Q: The surface in question is a mostly helical face of the target, edged by a few loop residues, and a 67-residue minibinder of two helices lies across it. The target is a type I restriction modification DNA specificity domain-containing protein from the Terrabacteria group.
Target sequence: MAEWKECILSTIIDLIGGGTPKTSNDEYWNGDIPWLSVKDFKDANRYVYKTEKTITKQGLDNSSTKLLQHDDIIISARGTVGEMAMIPFPMAFNQSCYGIRAKENINKTFLFYLVKNSIRELKAITHGSVFDTITKETFSNIEVKVPDERTQEVISSILTNIDDKIDENIKINNNLYAKQLGKYTCL
Starting binder sequence: MSKEERLEKALKEIEKLADEIMEKVMEMGKKMKTEEDEKKLKEFQKEALDKLFPKMMELFEEVDKED

This is the structural model for those sequences.
């Protein structure tokens, strides 16, 4: 079952542009919808959980921002270029990022590592000064090889097992320090 | 060598690499006491996974190449 498909990255994803609700309209801000910027996820391990800013449904509905869904990918396109995370629950995002959504028959977790690897390779080839922006064309110029779905699942499982163990270690140690300082209640 | 034998060999190599990474992750986690230790763990993880993903892709692609 042997066929690895060579394809252009843009053909296996949907790219989603973000936006910024009008900042002078207080009705658009401080709601229940997280609104991502790169500083929220640049230090994330795999998933981003918290954002500095939030927006209202009015903010969402009256701007060009969009809502990403569980296991969609966020990537920074300007500023600190190429930072990535996965989305654990619906979040909106600013115009300096793209959302990346897997098309059918593409494992969403595999896609995260595939895109991460593709960007790393692109950075290595293009040198820093030329890689200061990601655009829709960037994804149309990246060639990838995609195995069958079973192989995608196996690769994904191995990688997430390691990634999630690191998250567990960090979480456990932060709880221990908090208890010692009397600062944190895990209850 | 059959495809099944090639797959088994590739999986054993991948498992060995993943186990080595996991052992170091667990050891570093037990020793983690400071923010600098956390940063070093994250850097190790990033470097290790950055190498592991393309290696797995290579090994699986080699299994899938027919005679």
């Amino acid at each position: 079952m042997a066929e690895w498909k060579e394809c252009i990255l843009s053909t296996i994803i949907d790219l989603i542009g973000g936006g910024t609700p009008k900042t002078s309209n207080d009705e658009y801000w401080n709601g229940d919808i997280p609104w991502l910027s790169v500083k929220d996820f640049k230090d994330a391990n795999r998933y981003v959980y918290k954002t500095e800013k939030t927006i209202t449904k009015q903010g969402l509905d009256n701007s060009s921002t969009k809502l990403l869904q569980h296991d969609d990918i966020i990537i920074s396109a300007r500023g600190t270029v190429g930072e990535m995370a996965m989305i654990p629950f619906p979040m909106a995002f600013n115009q300096s990022c793209y959302g990346i959504r897997a098309k059918e028959n593409i494992n969403k977790t595999f896609l995260f590592y595939l895109v991460k690897n593709s960007i790393r390779e692109l950075k290595a080839i293009t040198h820093g000064s030329v890689f200061d922006t990601i655009t829709k064309e960037t994804f149309s110029n990246i060639e990838v090889k995609v195995p069958d779905e079973r192989t995608q699942e196996v690769i994904s499982s191995i990688l997430t097992n390691i990634d999630d163990k690191i998250d567990e270690n960090i979480k456990i140690n932060n709880n221990l320090y908090a208890k010692q300082l009397g600062k944190y209640t895990c209850l | 060598m059959s495809k099944e034998e090639r797959l088994e060999k590739a999986l054993k190599e991948i498992e060995k690499l993943a186990d080595e990474i996991m052992e170091k992750v667990m050891e570093m986690g037990k020793k983690m006491k400071t923010e600098e230790d956390e940063k070093k763990l994250k850097e190790f993880q990033k470097e290790a996974l950055d190498k592991l993903f393309p290696k797995m892709m290579e090994l699986f692609e080699e299994v899938d190449k027919e005679d």
How does the binder sit there?

A: Helix 1 of the binder runs along the target's helical residues from Ile162 to Asn173. Helix 2 starts near the target's Ile170, passes Asp163 and Leu159, crosses a pocket formed by Phe110, Tyr113, Leu114 and Ile155, and ends by Trp4. Every structure and every outcome discussed here is computed, not measured, so whether any of these designs really binds is unknown.

Q: Trial 1 is Q45K + D50L, both on helix 2. Gln45 hydrogen-bonds to the target's Asp163 and packs on Ile166. Asp50 makes a salt bridge and a backbone hydrogen bond to Arg120. What does the pair do?

A: It is favored by the calculation and becomes the baseline. Lys45 now forms salt bridges with Asp163 and Asp167 and a hydrogen bond to the target's Asn45. Leu50 gives up the polar links to Arg120 and lies against Lys116, Asn117 and Arg120. A positive charge facing two acids may contribute, but this trial does not separate the two replacements.

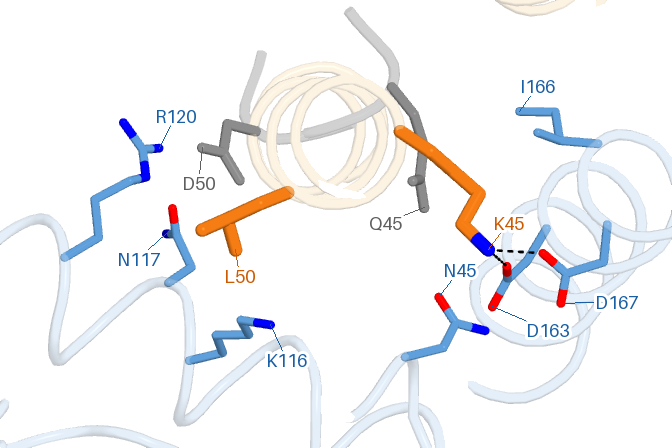
Q45K + D50L, with old side chains in gray, new ones in orange and the target's Asn45, Lys116, Asn117, Arg120, Asp163, Ile166 and Asp167 in blue. The close-ups each come from a single predicted structure, whose polar contacts are dashed; the text counts only contacts that most of the models share.

Q: Trial 2 adds G29I + K42R. Gly29, near the end of helix 1, only grazes the target's Asn173, and Lys42, early in helix 2, only grazes Ile170. Is there a change?

A: The modelled interface improves again, and both replacements enter the baseline. Ile29 now packs on Asn169, Ile170 and Asn173. Arg42 packs on the target's Asn45 and Ile170 and takes over the salt bridge with Asp167 from Lys45, which keeps Asp163. The likely reason is added contact where glycine has no side chain to offer, though Arg42 could share the credit.

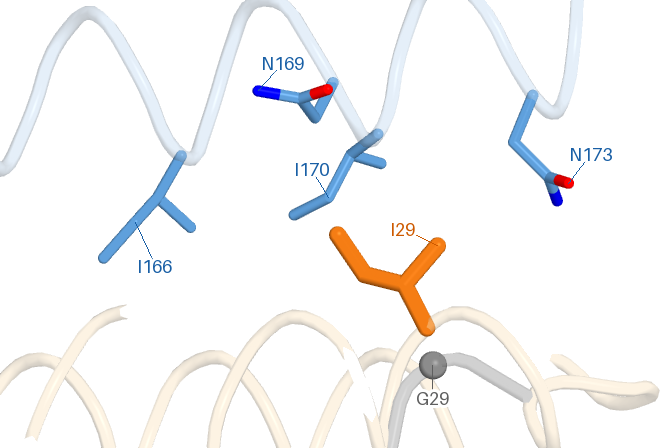
G29I beside the target's Ile166, Asn169, Ile170 and Asn173.

Q: Trial 3 is V25A + F53L. Val25, in helix 1, packs on the target's Ile166. Phe53, in the middle of helix 2, fills the pocket of Phe110, Tyr113, Leu114, Asn117, Ile155 and Leu159. Does trimming both matter?

A: By the model, the trimmed design is about as likely to bind as before, so the baseline stays. Ala25 still reaches Ile166, while Leu53 keeps only Tyr113 and Leu159. Both new side chains remain nonpolar, which may be why the smaller contact is tolerated.

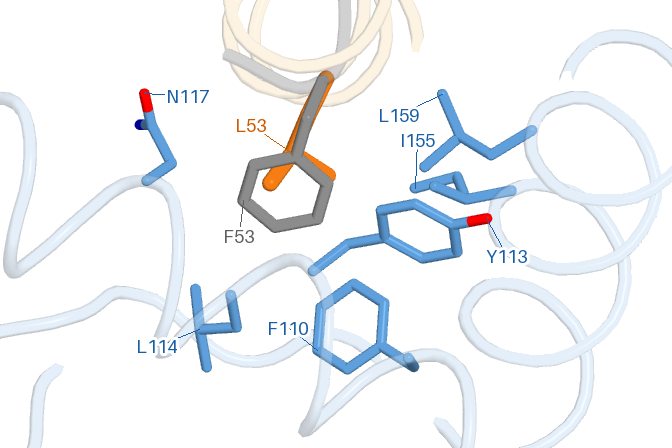
F53L beside the target's Phe110, Tyr113, Leu114, Asn117, Ile155 and Leu159.

Q: Trial 4 is M26N + D67N. Met26, in helix 1, packs on the target's Asn169; Asp67, at the loose C-terminal end, has no lasting contact. What follows?

A: The calculation sees no real difference, and the baseline is kept. Asn26 swaps packing for a hydrogen bond to Asn169, a reasonable exchange between two polar side chains. Asn67 touches nothing consistently, just like its predecessor.

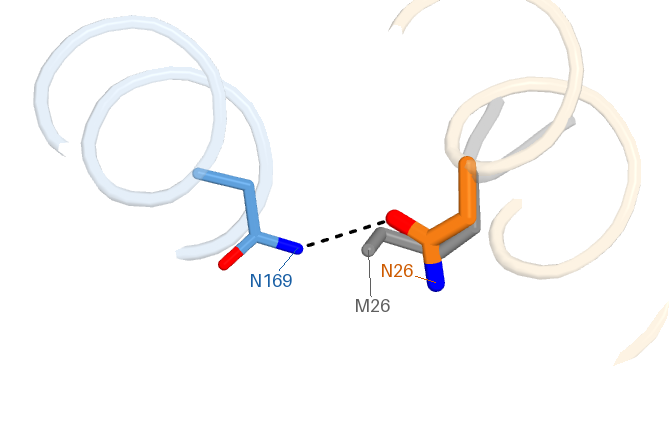
M26N beside the target's Asn169.

Q: Trial 5 is K51D + P54N, on helix 2. Lys51 has no steady partner, and Pro54 packs on the target's Asn117. Where does this land?

A: Level with the baseline, which is unchanged. Asp51 gains a salt bridge with Arg120, as opposite charges allow, and Asn54 hydrogen-bonds to Asn117. Even so, the new polar links bring no predicted gain, and the contacts do not show why.

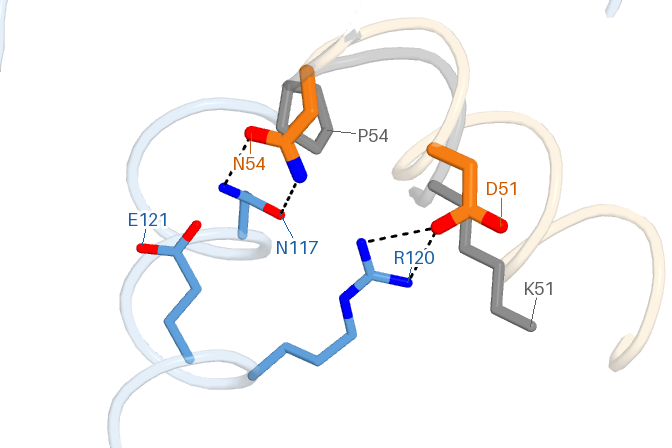
K51D + P54N beside the target's Asn117, Arg120 and Glu121.

Q: Trial 6 is K16E + F60L. Lys16, in helix 1, makes no lasting contact. Phe60, late in helix 2, packs on the target's Trp4, Thr151, Val154 and Ile155. How does it fare?

A: It is neither favored nor disfavored, and the baseline holds. Leu60 loses Val154 but keeps the other three, so a smaller nonpolar side chain seems to suffice here. Glu16 remains without a partner.

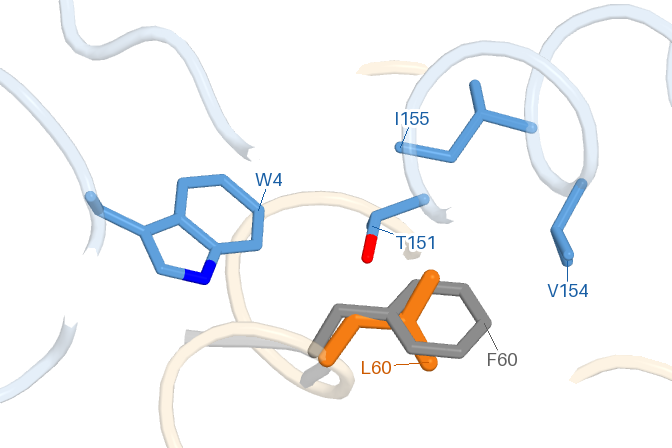
F60L beside the target's Trp4, Thr151, Val154 and Ile155.

Q: Trial 7 is K3R + M22I, both on helix 1. Lys3 grazes the target's Met1, while Met22 packs on Lys165 and Ile166. Does the reshaping count?

A: Not noticeably: the prediction is about the same and the baseline remains. Ile22 trades Ile166 for Ile162 and keeps Lys165, so one nonpolar contact replaces another. Arg3 has no lasting contact.

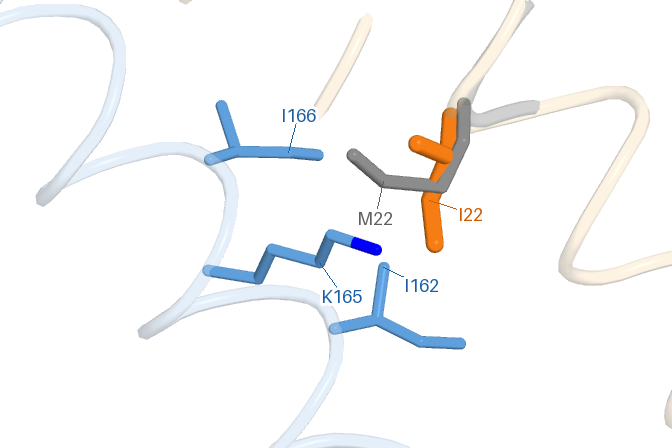
M22I beside the target's Ile162, Lys165 and Ile166.

Q: Trial 8 is F53K + E61N, on helix 2. Phe53 sits in the pocket described in trial 3; Glu61 packs on the target's Trp4 and Lys145 and forms a salt bridge with that lysine. What does the model make of it?

A: The pair is strongly disfavored, and the baseline stands. The prediction no longer places the binder reliably, so there are no new contacts to read. A charged lysine among mostly nonpolar residues is the likelier culprit, but E61N also removes a charge facing Lys145, and the two are not tested apart.

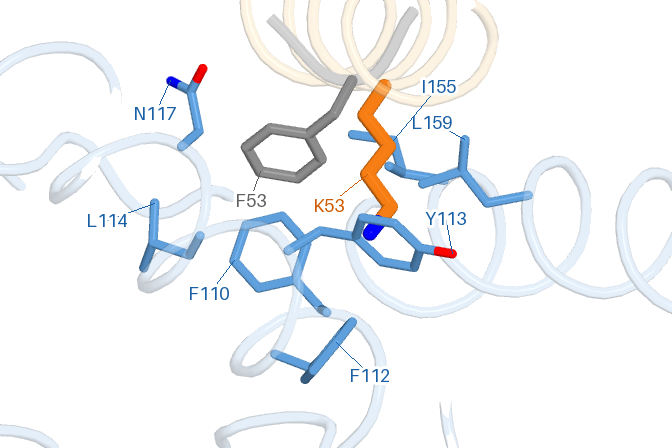
F53K laid onto the earlier design's pose, beside the target's Phe110, Phe112, Tyr113, Leu114, Asn117, Ile155 and Leu159.

Q: Trial 9 is I14M + L49I. Ile14, in helix 1, packs on the target's Ile158, and Leu49, in helix 2, packs on Leu159, Ile162 and Asp163. Both stay nonpolar. Is that enough?

A: The modelled interface deteriorates, so neither replacement is carried forward. Met14 hardly meets Ile158, whereas Ile49 keeps all its partners and adds Tyr113. Lys45 also stops packing on Asp163. The weakened contact at 14 may matter, but the contacts do not settle which replacement hurts.

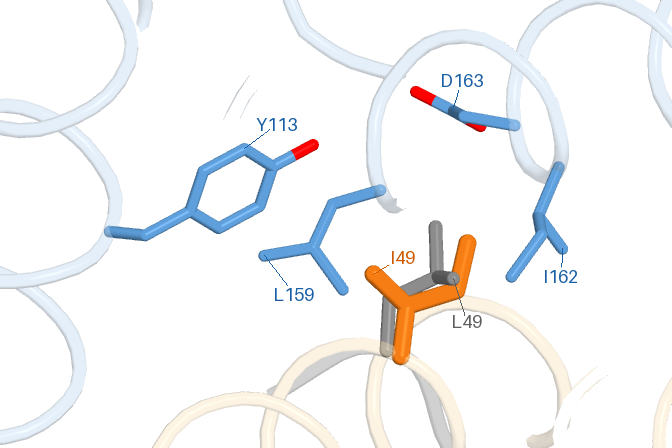
L49I beside the target's Tyr113, Leu159, Ile162 and Asp163.

Q: Trial 10 is K45H + P54L. Lys45 packs on the target's Asp163 and Ile166 and has a salt bridge with Asp163; Pro54 packs on Asn117. What is expected?

A: Neither help nor harm, so the baseline is unchanged. His45 hydrogen-bonds to Asp163 and packs on the target's Asn45 and Ile166, and Leu54 still packs on Asn117. Arg42 loses its salt bridge with Asp167. A polar side chain that still reaches Asp163 may be adequate at 45.

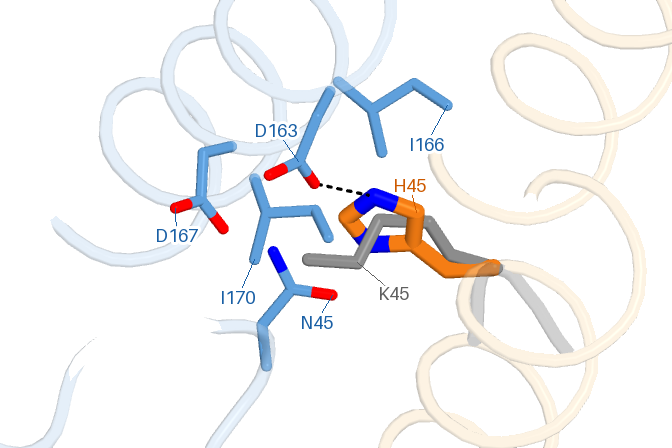
K45H beside the target's Asn45, Asp163, Ile166, Asp167 and Ile170.

Q: Trial 11 is K3V + R42Q. Lys3 grazes the target's Met1. Arg42 packs on Asn45 and Ile170 and pairs with Asp167. Does losing that charge show?

A: It makes no clear difference to the prediction, and the baseline stays. Gln42 hydrogen-bonds to Asp167 and still packs on the target's Asn45. Lys45 picks up a salt bridge with Asp167, which may compensate. Val3 has no steady contact.

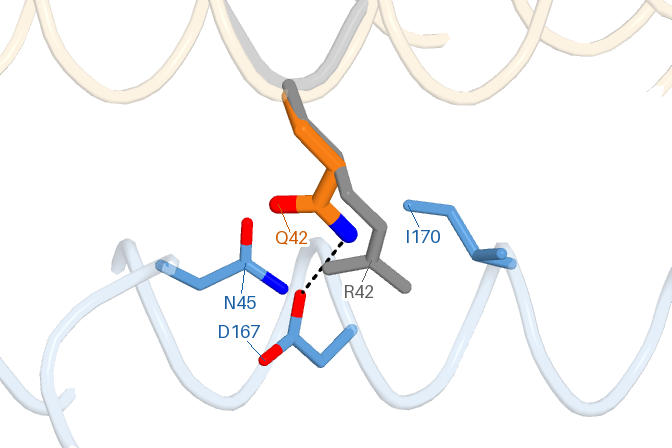
R42Q beside the target's Asn45, Asp167 and Ile170.

Q: Trial 12 is E38Q + P54Y. Glu38, at the start of helix 2, packs on the target's Ile170, and Pro54 packs on Asn117. Does a large aromatic ring at 54 change things?

A: The design comes out even with the baseline, which is retained. Tyr54 only brushes Asn117 and Glu121, and Gln38 loses touch with the target. The ring's size seems to buy little lasting contact at this spot.

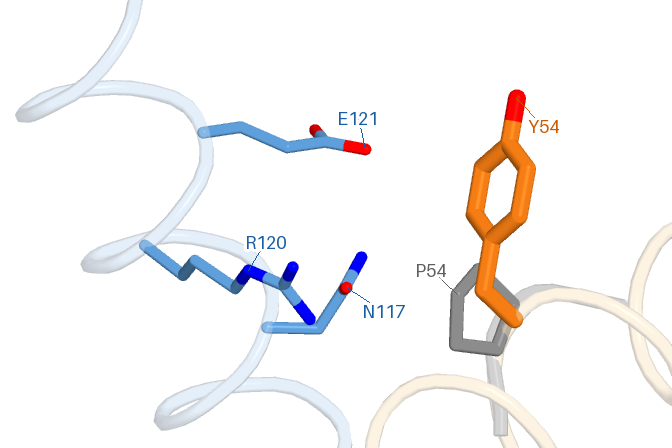
P54Y beside the target's Asn117, Arg120 and Glu121.

Q: Trial 13 is K45R + M57L, on helix 2. Lys45 pairs with the target's Asp163 and packs on it and Ile166. Met57 packs on Trp4, Phe110 and Pro147. Is arginine any different from lysine?

A: Not by this prediction, which is about the same, so the baseline keeps its place. Arg45 forms salt bridges with both Asp163 and Asp167 and hydrogen-bonds to the target's Asn45, but Arg42 gives up Asp167. The charge pairing seems to be shifted between residues more than increased. Leu57 keeps Trp4 and Phe110 but loses Pro147.

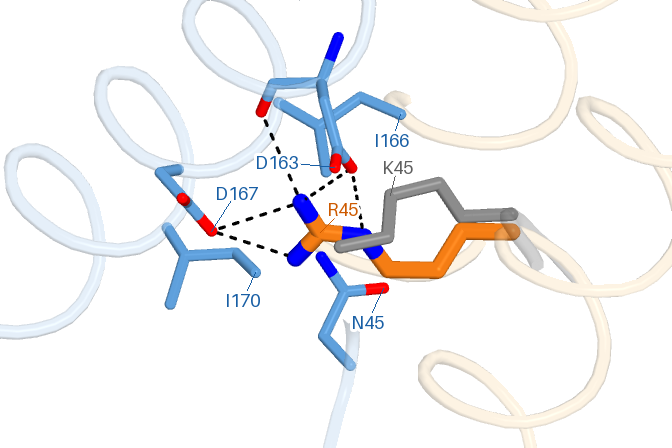
K45R beside the target's Asn45, Asp163, Ile166, Asp167 and Ile170.

Q: Trial 14 is F60M + E61Q, near the end of helix 2. Phe60 packs on the target's Trp4, Thr151, Val154 and Ile155; Glu61 packs on Trp4 and Lys145 and has a salt bridge with Lys145. Can both go?

A: The calculation is indifferent, and the baseline remains. Met60 retains everything but Val154. Gln61, being uncharged, loses the salt bridge and keeps only Trp4. That pairing does not appear essential.

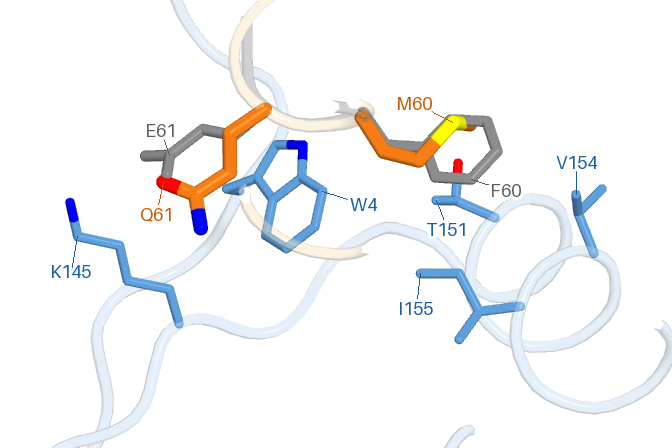
F60M + E61Q beside the target's Trp4, Lys145, Thr151, Val154 and Ile155.

Q: Trial 15 is K45Q + L50F. Lys45 has its salt bridge with the target's Asp163, and Leu50 packs on Lys116, Asn117 and Arg120. What do glutamine and a bigger ring do?

A: Together they leave the prediction roughly where it was, and the baseline is kept. Gln45 hydrogen-bonds to Asp163 and Asp167. Phe50 packs on Phe112, Tyr113, Lys116 and Arg120, while Leu49 loses Leu159. New aromatic contact may be offset by that loss.

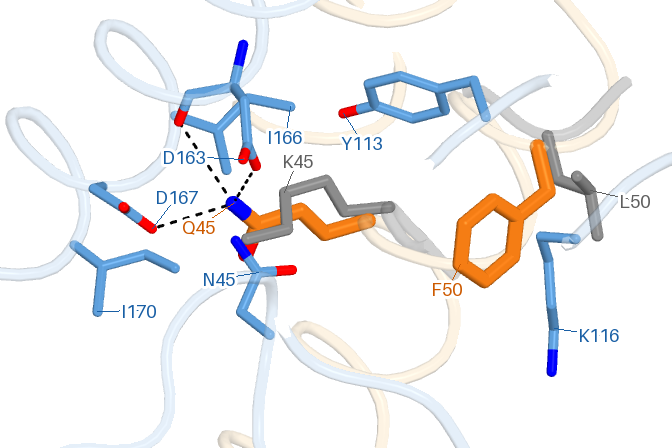
K45Q + L50F beside the target's Asn45, Tyr113, Lys116, Asp163, Ile166, Asp167 and Ile170.

Q: Trial 16 is K45Q + K46S. Lys45 is as before; Lys46 packs on the target's Asn45 and hydrogen-bonds to the backbone of Ala44. Do two lost positive charges tell?

A: They do not, as far as the model can say, and the baseline stands. Gln45 again hydrogen-bonds to Asp163 and Asp167, so polar contact survives without the charge. Ser46, a much smaller side chain, only skims Asn45 and Lys116.

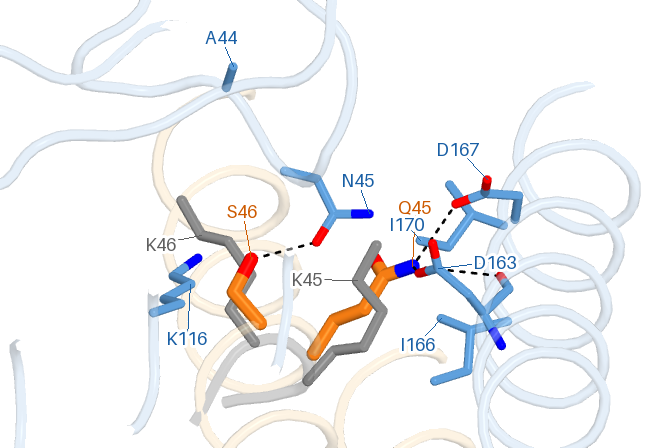
K45Q + K46S beside the target's Ala44, Asn45, Lys116, Asp163, Ile166, Asp167 and Ile170.

Q: Trial 17 is L41K + K45R, on helix 2. Leu41 packs on the target's Ile170, and Lys45 pairs with Asp163. What comes of it?

A: This design is much less likely to bind, by the model, and the baseline is unchanged. Lys41 finds no steady partner, and on helix 1 Ile14 loses Ile158 while Ile29 loses Asn169 and Asn173. Arg45 still pairs with Asp163 and Asp167. Since K45R is neutral alongside M57L in trial 13, suspicion falls on a charge replacing a nonpolar side chain at 41, though L41K is never tried alone.

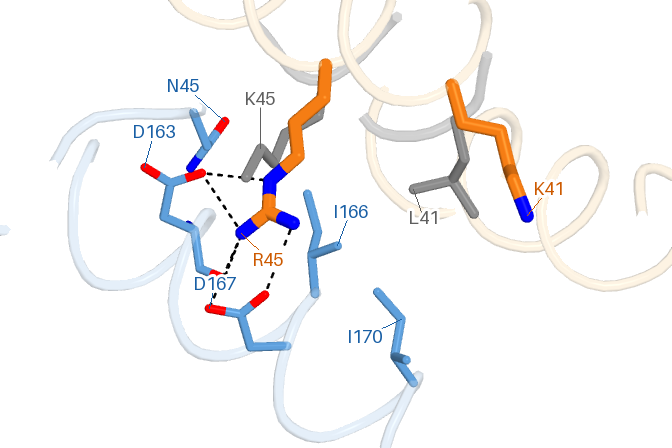
L41K + K45R beside the target's Asn45, Asp163, Ile166, Asp167 and Ile170.

Q: Trial 18 is M26I + R42S. Met26 packs on the target's Asn169; Arg42 packs on Asn45 and Ile170 and pairs with Asp167. Does giving up both sets of contacts count?

A: The prediction hardly moves, so the baseline stays. Neither Ile26 nor Ser42 holds a lasting contact, but Lys45 gains a salt bridge with Asp167. As in trial 11, that may cover for the missing arginine.

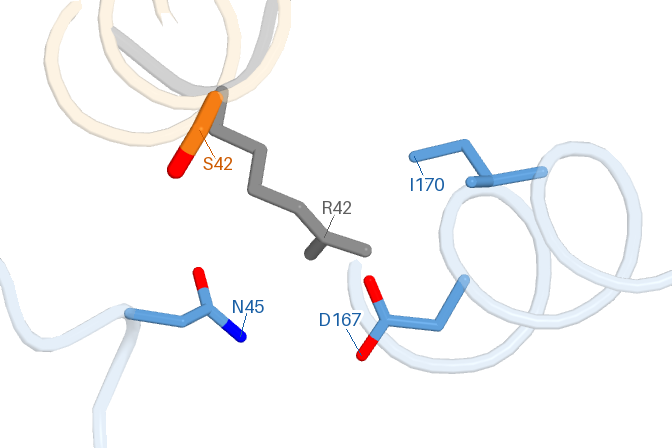
R42S beside the target's Asn45, Asp167 and Ile170.

Q: Which design stands at the end?

A: The one from trial 2, carrying Q45K + D50L + G29I + K42R. It is predicted to be better than the start.
Final binder sequence: MSKEERLEKALKEIEKLADEIMEKVMEMIKKMKTEEDEKKLREFKKEALLKLFPKMMELFEEVDKED

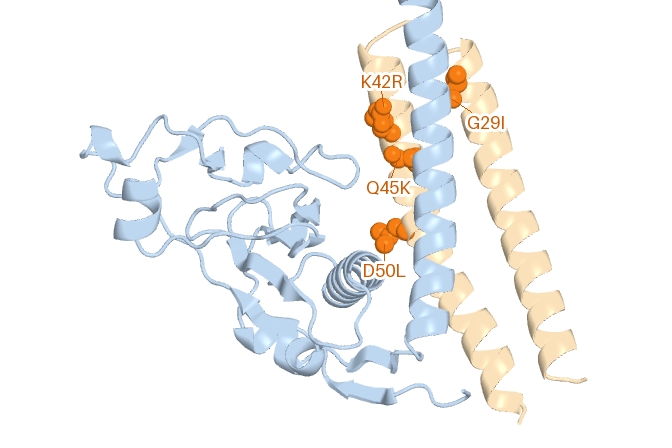
The whole final complex, with the target in pale blue, the binder in pale orange and the side chains that differ from the start as orange spheres.

Q: What does this target want from a binder?

A: The predictions favor a nonpolar core along both helices. Position 53 faces the pocket around Phe110, Tyr113 and Leu159: Phe and Leu are both tolerated, while Lys appears in a trial that fails badly. Leu41, against Ile170, likewise looks like a poor place for a charge. Both warnings come from paired replacements. Ile14 and Leu49 are best left alone, since changing them together hurts. Position 60, by Trp4 and Ile155, accepts Phe, Leu or Met.

At 29, Ile is favored over Gly. It arrives with Arg42, but Gln or Ser at 42 does no harm later, which points towards Ile29 as the useful part. At 50, Leu and Phe fare alike. Leu50 arrives with Lys45, and returning 45 to Gln costs nothing visible in two later pairs, so Leu50 may matter more than Lys45.

Facing Asp163 and Asp167, position 45 wants a polar side chain that can reach the acids: Lys, Arg, His and Gln all serve, and a neighboring residue can share the work. Positions 26 and 54 are permissive, and extra polar links there or at 51 bring no predicted gain. The main thing to avoid is placing a charge where the binder needs a nonpolar side chain.